# Design review: a nanobody against a TlpA family protein disulfide reductase

The target is a TlpA family protein disulfide reductase from Sphingobacteriaceae.

Target sequence: MRGQVVLIDFWGSWCGPCKVSMPHLKGLYSKYKENGFEIVGIAQEHGKTLEVSKNSWNNAIGELGLEWINVLNNDGKEQFDIVKAYHVRGFPTKILLDEEGKVLLRVTASATNDIDRALQDIYGF

Starting nanobody, numbered sequentially rather than by an antibody scheme: QVQLVESGGGLVQAGGSLRLSCAASGSISSINLMGWYRQAPGKQRELVATILSGGSTNYADSVKGRFTISRDNAKNTVYLQMNSLKPEDTAVYYCRHIDFLDDGAGFYWGQGTQVTVSS

A model of the two together, with the target as the first chain:
Amino acid sequence: MRGQVVLIDFWGSWCGPCKVSMPHLKGLYSKYKENGFEIVGIAQEHGKTLEVSKNSWNNAIGELGLEWINVLNNDGKEQFDIVKAYHVRGFPTKILLDEEGKVLLRVTASATNDIDRALQDIYGF
Amino acid sequence: QVQLVESGGGLVQAGGSLRLSCAASGSISSINLMGWYRQAPGKQRELVATILSGGSTNYADSVKGRFTISRDNAKNTVYLQMNSLKPEDTAVYYCRHIDFLDDGAGFYWGQGTQVTVSS
């Protein structure tokens, strides 16, 4: 039960502040992933077509070296909009979920201190 | 609740191919991600490939060009076609399923299937 938490990172290739936070997220992932910590990046892109958005998304993943689960909200958005379902009003937004999928913590902007503290409390380091 | 059943693992010579399957059953959301992780002895579990219910895919760099993920939404089944297998691909392969829900998620793992690639 303890240790299988998931951080949902709402971002986009166009979002400077989102990309600035990526080195820190990579540090958290490296530190905790063997204890069960996962990151799911949910991207919202602004391409004129889905194909353009897929290209921007894939290019940004490669450039930033993101090695966690990556999801493109643009794909299937008409059926289910994940950004809307999570009540995300701006980017960046980070949401920490427990292993049952319930929200533990929600932070906006680049301030990640609460996430760091929560992970330290969960994992003990 | 979602239950996952993997199949298709086994022993194969280097350069060979295997196809893994993972069937999901139970209450499955219309927007979900399925995928594969693997864990070799003494190593960390690592992401291999994912596919959304809408068809978008993502691959680890170590498997790009060799592995192909696909899904059959009518059967709620994900497949991993593994070609040009190398001894370093030896691992237990775990199916991963994430249901995206209103302000929440459902998280599920399969039991794992062993893949062994002999040199």

All structures and binding effects here come from computation, not measurement.

## Round 1: S56H

Binder Ser56, in CDR2, rests against target Trp57 and Asp75 and hydrogen-bonds to Asp75 through both backbone and side chain. Should S56H be made, recognition of the target is predicted to deteriorate.

His56 keeps both neighbors but loses the backbone bond, and binder Leu33 leaves target Ile69. New CDR3 contacts with target Tyr86 and His87 do not compensate. The ring is probably too bulky to sit as serine does, so Ser56 stays.

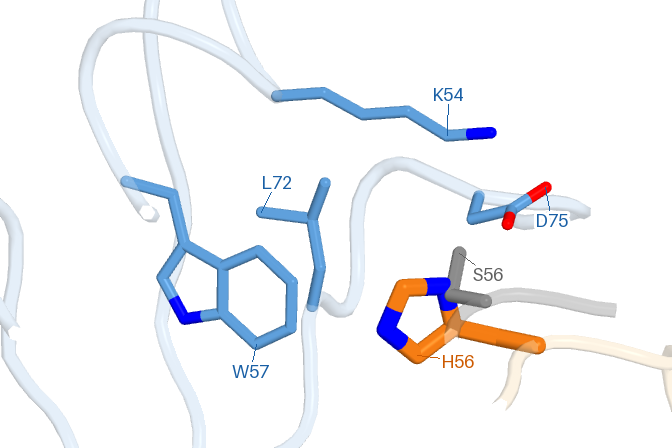
S56H beside target Lys54, Trp57, Leu72 and Asp75, with the old side chain gray, the new one orange and target residues blue. Each close-up shows one of several predicted models, with close polar atoms joined by dashes; only those that persist from model to model count as bonds in the text.

## Round 2: G54N

Gly54, also in CDR2, only grazes target Asp75. G54N is flagged as probably indistinguishable from the parent sequence in predicted binding.

Asn54 hydrogen-bonds to the Asp75 backbone, but binder Ser56 loses its own backbone bond to that residue. Binder Ile31 and Leu33 also part from target Ile82 and Ile69, respectively. Gain and losses seem to cancel, and the edit is dropped.

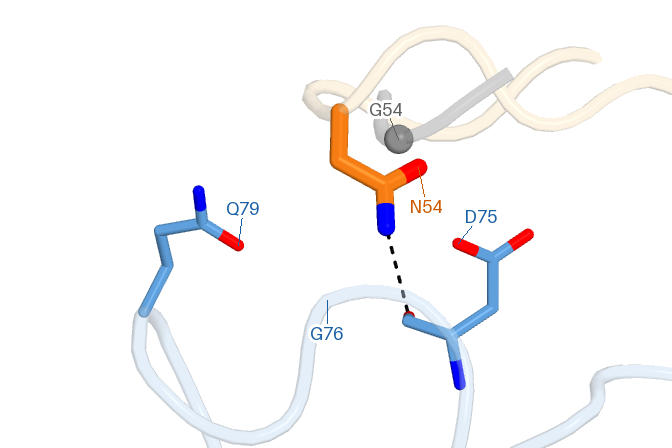
G54N with target Asp75, Gly76 and Gln79.

## Round 3: I31V

Ile31, in CDR1, lies against target Phe80 and Ile82. The I31V variant is predicted to bind the target more tightly than the parent sequence does.

Val31 touches the same hydrophobic pair with one carbon fewer. It may fit more comfortably, though the contacts do not explain the gain. I31V joins the parent sequence.

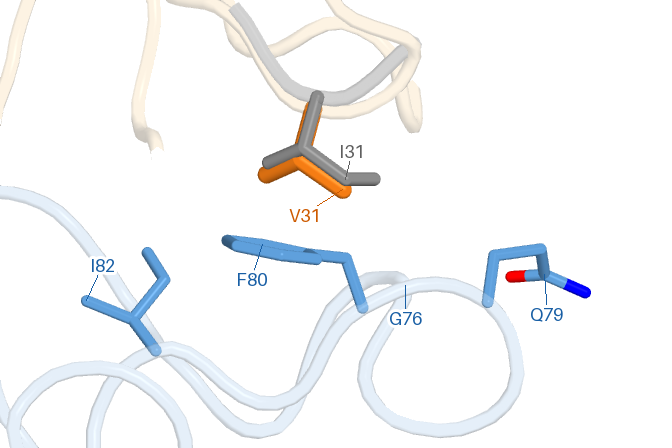
I31V with target Gly76, Gln79, Phe80 and Ile82.

## Round 4: L101P

Leu101, in CDR3, makes only glancing contact with target Phe80, Ala85 and Tyr86. When L101P is introduced into the parent sequence, predicted binding declines sharply.

The variant cannot be placed reliably on the target. Leucine may support the shape of CDR3, which proline could distort by restricting the backbone and removing an amide hydrogen. Leu101 is retained.

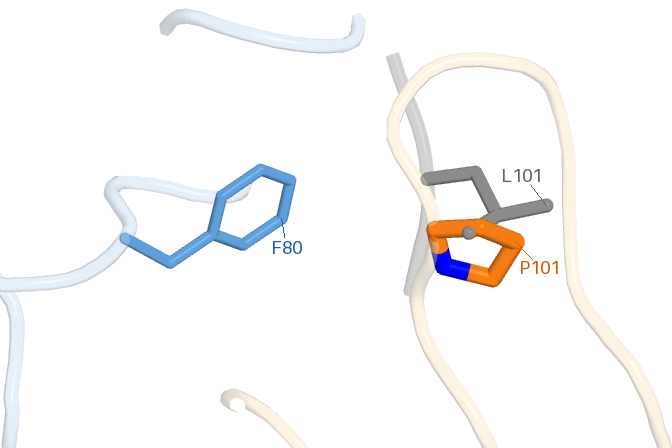
L101P near target Phe80.

## Round 5: D103I

Asp103, in CDR3, forms a salt bridge with target Arg106, leans on His87 and shares a backbone hydrogen bond with Ala85. After D103I, the modelled interface is plausibly far less stable.

No dependable binding arrangement emerges. Isoleucine cannot pair with arginine, so the likely cost is a lost charge anchor and a greasy group in a polar site. Asp103 stays.

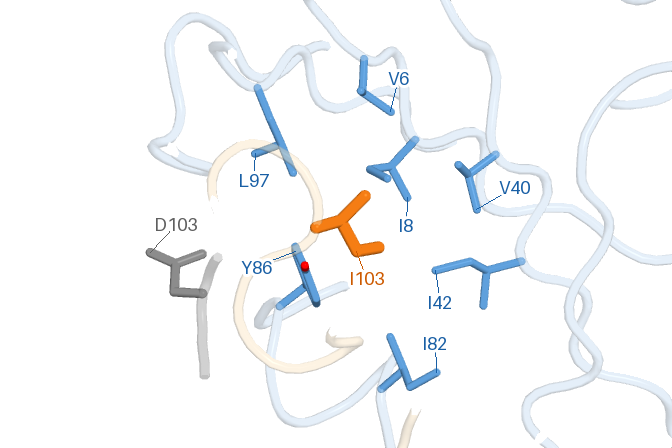
The D103I variant laid onto the earlier design's pose, with target residues including Ile82, Tyr86 and Leu97.

## Round 6: S56R

In the parent sequence, binder Ser56 still holds target Asp75 through backbone and side chain. Should S56R be made, recognition is expected to deteriorate severely.

Arg56 forms no salt bridge with Asp75. It lies along target Trp57 and Lys54, close to the lysine's positive charge, while binder Val31 loses target Ile82. As with histidine, a larger residue appears to spoil serine's bonding geometry, here with repulsion added. The edit is discarded.

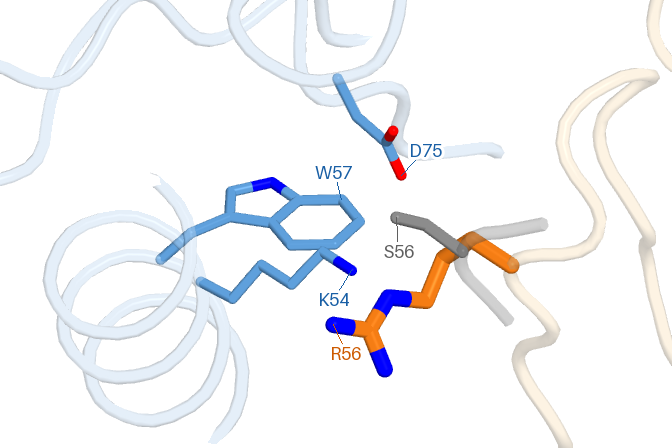
S56R with target Lys54, Trp57 and Asp75.

## Round 7: F100W

Phe100, in CDR3, nestles among target Val40, Ile42, Val71, Phe80 and Ile82. The prediction flags F100W as probably much looser than the parent sequence.

The binder shifts, and Trp100 instead meets target Leu104, Leu105, Ala118 and Ile122, with a hydrogen bond to Asp121. Binder Val31 and Leu47 lose target Ile82 and Trp68, and binder Gln44 loses its bond to target Glu34. The original hydrophobic pocket probably has no room for an indole, so Phe100 remains.

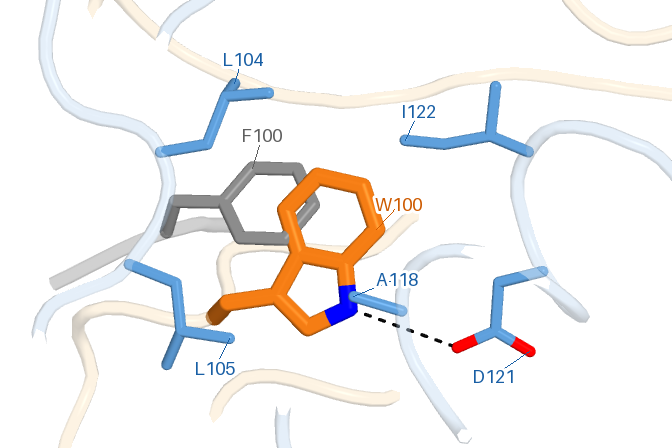
F100W with the old binder laid onto the new pose, near target Leu104, Leu105, Ala118, Asp121 and Ile122.

## Round 8: F107R

Phe107, in CDR3, covers target Val6, Leu97 and Gly101. The F107R complex is computed to hold together far less tightly than that of the parent sequence.

The binder docks differently, with Arg107 forming a salt bridge to target Asp121 while pressing against the like-charged Arg117. The original nonpolar patch presumably cannot accommodate a charge. Phe107 is kept.

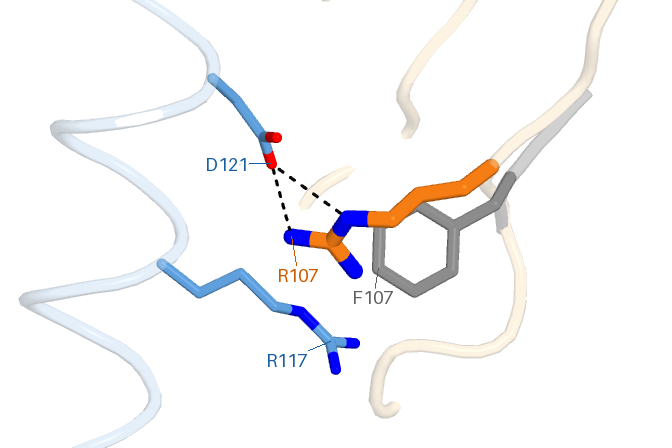
F107R with the old binder laid onto the new pose, near target Arg117 and Asp121.

## Round 9: A105I

Ala105, in CDR3, hydrogen-bonds backbone to backbone with target Gly101. When A105I is introduced, modelled binding declines steeply.

Ile105 reaches target Ile8 but gives up the backbone bond. Contacts appear with target Lys54, Asn58 and Gln79, while binder Tyr37 loses its bond to target Glu38, and binder Val31 and Leu47 lose target Ile82 and Trp68. The added bulk seems to lever the binder out of its seat. Ala105 stays.

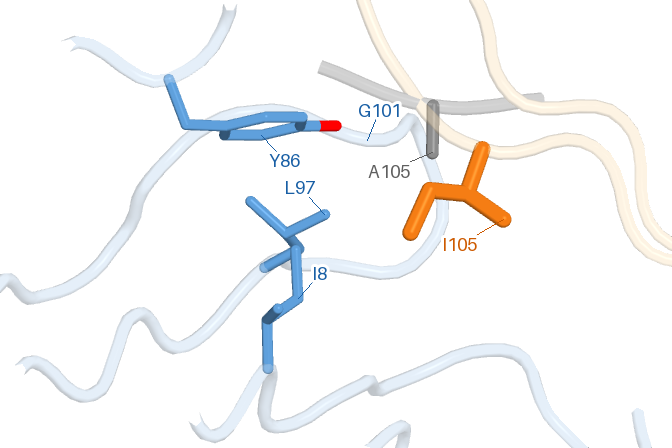
A105I with target Ile8, Tyr86, Leu97 and Gly101.

## Round 10: L33M

Leu33, in CDR1, sits against target Ile69. The predicted interface after L33M is plausibly less stable.

Met33 touches the same residue, so the contacts offer no explanation. A flexible methionine may cost more to hold in place than a branched leucine. The edit is not carried forward.

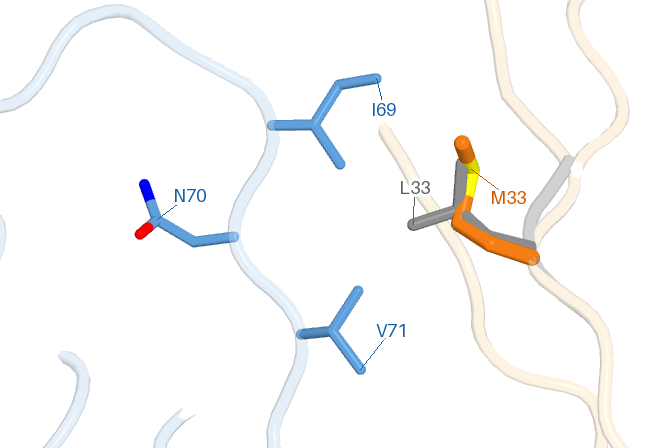
L33M with target Ile69, Asn70 and Val71.

## Round 11: D102E

Asp102, in CDR3, skims target Phe80, Ala85 and His87. Should D102E be made, recognition is predicted to continue essentially unaltered.

The longer Glu102 reaches Ala85 and hydrogen-bonds to His87, but binder Asp103 no longer rests on that histidine. This looks like an even trade between neighbors, and Asp102 remains.

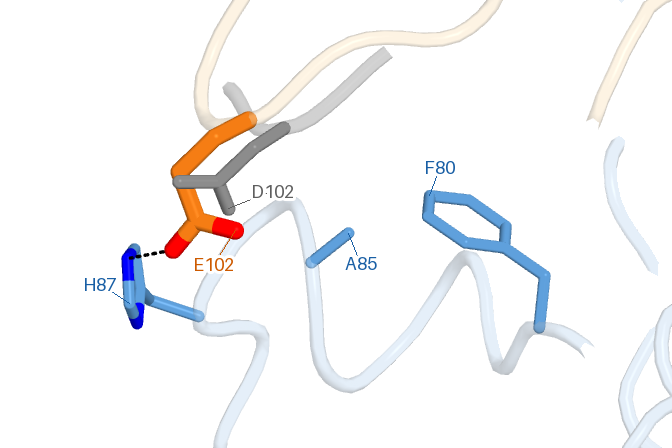
D102E with target Phe80, Ala85 and His87.

## Round 12: G104S

Gly104, in CDR3, hydrogen-bonds through its backbone to target Tyr86. G104S is flagged as probably far looser than the parent sequence in computed binding.

Ser104 keeps the bond, yet binder Val31 and Leu47 separate from target Ile82 and Trp68. The loop may need glycine's small size or backbone freedom for the rest of the binder to settle. Gly104 is retained.

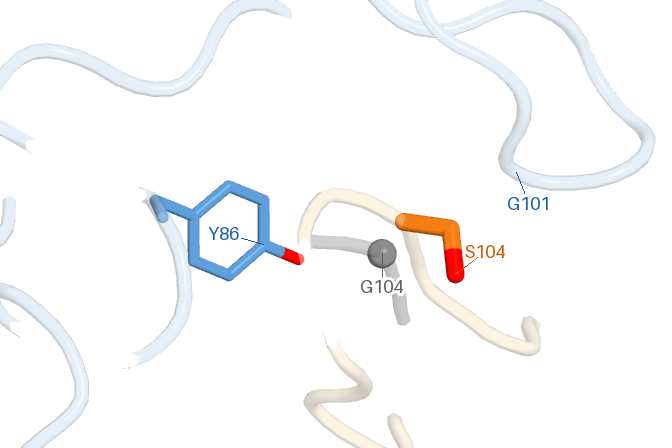
G104S with target Tyr86 and Gly101.

## Round 13: T57Y

Thr57, in CDR2, has only marginal contact with target Trp57. The T57Y variant is expected to bind more tightly than the parent sequence.

Tyr57 merely brushes target Trp57 and Asn58, leaving the gain unexplained by direct contacts. An effect on the conformation of CDR2 is possible. T57Y is carried forward, making the parent sequence I31V+T57Y.

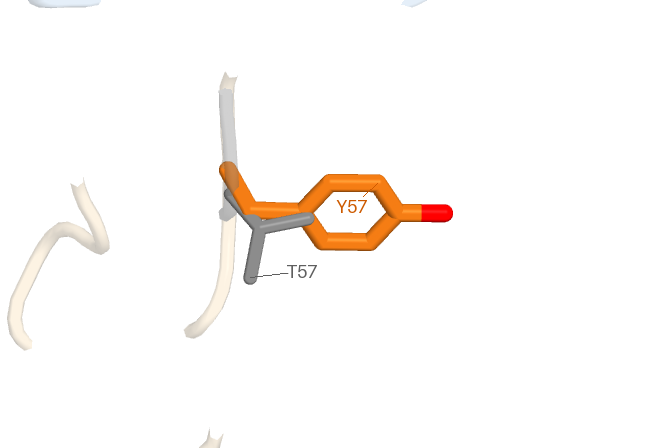
T57Y, with no target residue close enough to be drawn.

## Round 14: L101S

Binder Leu101 still lies at the fringe of target Phe80, Ala85 and Tyr86. When L101S is introduced into the parent sequence, predicted binding falls greatly.

Ser101 is just as peripheral, but its neighbors suffer: binder Phe100 loses target Val40, and binder Asp103 loses its backbone bond to target Ala85. The bond from binder Tyr37 to target Glu38 also goes, and new contacts with target Ile69 and Leu72 do not make up the difference. Together with L101P, this suggests that leucine organizes CDR3 despite scarcely meeting the target. Leu101 stays.

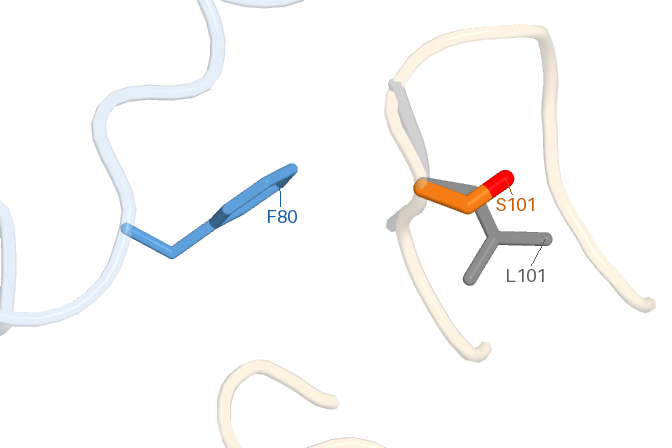
L101S near target Phe80.

## Round 15: L52Q

Leu52, in CDR2, contacts target Val71 and Asp75. After L52Q, the modelled interface is plausibly more stable.

Gln52 still rests on Val71 and adds hydrogen bonds to the backbone of target Leu72 and Asp75. Its amide probably satisfies polar groups that leucine cannot, while its methylenes preserve the nonpolar contact. L52Q joins the parent sequence.

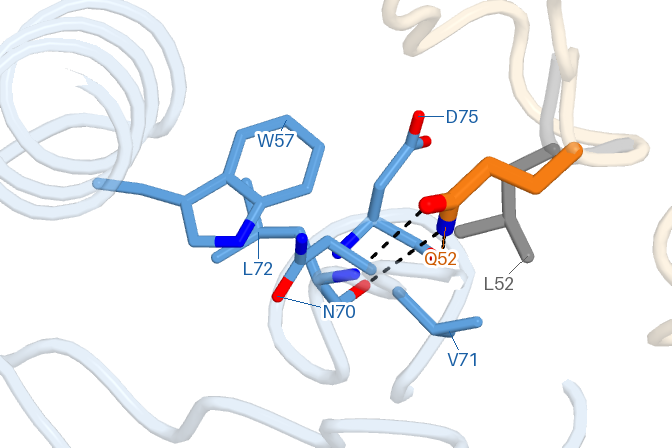
L52Q with target Trp57, Asn70, Val71, Leu72 and Asp75.

## Round 16: G55R

Gly55, in CDR2, lies just within reach of target Asp75. Should G55R be made, recognition is predicted to remain about the same.

Arg55 hardly engages Asp75 and forms no salt bridge, so it probably faces solvent. The edit is left out.

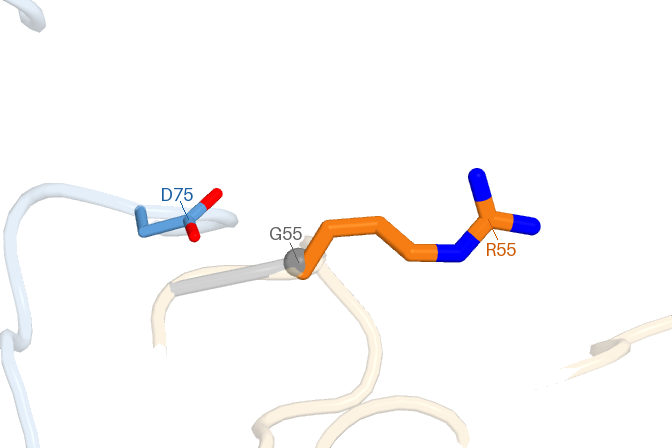
G55R near target Asp75.

## The resulting design: I31V+L52Q+T57Y

The best design overall is I31V+L52Q+T57Y. It is predicted to bind far better than the starting nanobody, and its interface is modelled with confidence.

Final sequence: QVQLVESGGGLVQAGGSLRLSCAASGSISSVNLMGWYRQAPGKQRELVATIQSGGSYNYADSVKGRFTISRDNAKNTVYLQMNSLKPEDTAVYYCRHIDFLDDGAGFYWGQGTQVTVSS

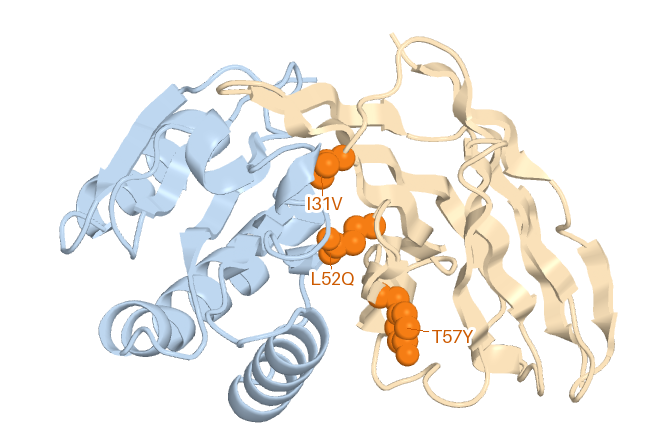
The whole final complex, with the target pale blue, the binder pale orange and the side chains changed by I31V+L52Q+T57Y as orange spheres.

## What this target wants from a binder

The predictions favor keeping the core of CDR3 intact. Binder Phe100 fills the hydrophobic pocket around target Val40, Val71 and Ile82, binder Phe107 covers target Val6 and Leu97, and binder Asp103 supplies an acid for target Arg106. In the same loop, small Gly104 and Ala105 make backbone bonds, and Leu101 appears to provide support.

In CDR1, they favor branched aliphatic residues, Val31 and Leu33. The framework also contributes, though no edit tests it: binder Tyr37 and Arg96 engage target Glu38, binder Gln44 bonds to target Glu34, and binder Leu47 lies on target Trp68 and Ile69.

In CDR2, they favor neutral hydrogen-bonding partners around target Asp75, namely Gln52 and a small Ser56, along with Tyr57 for reasons that remain unclear.

They disfavor extra bulk at binder positions 56, 100, 104 and 105, proline or serine at 101, isoleucine in place of the acid at 103, and positive charge at 107 or beside target Lys54. A new contact is expected to help most when the existing ones survive it.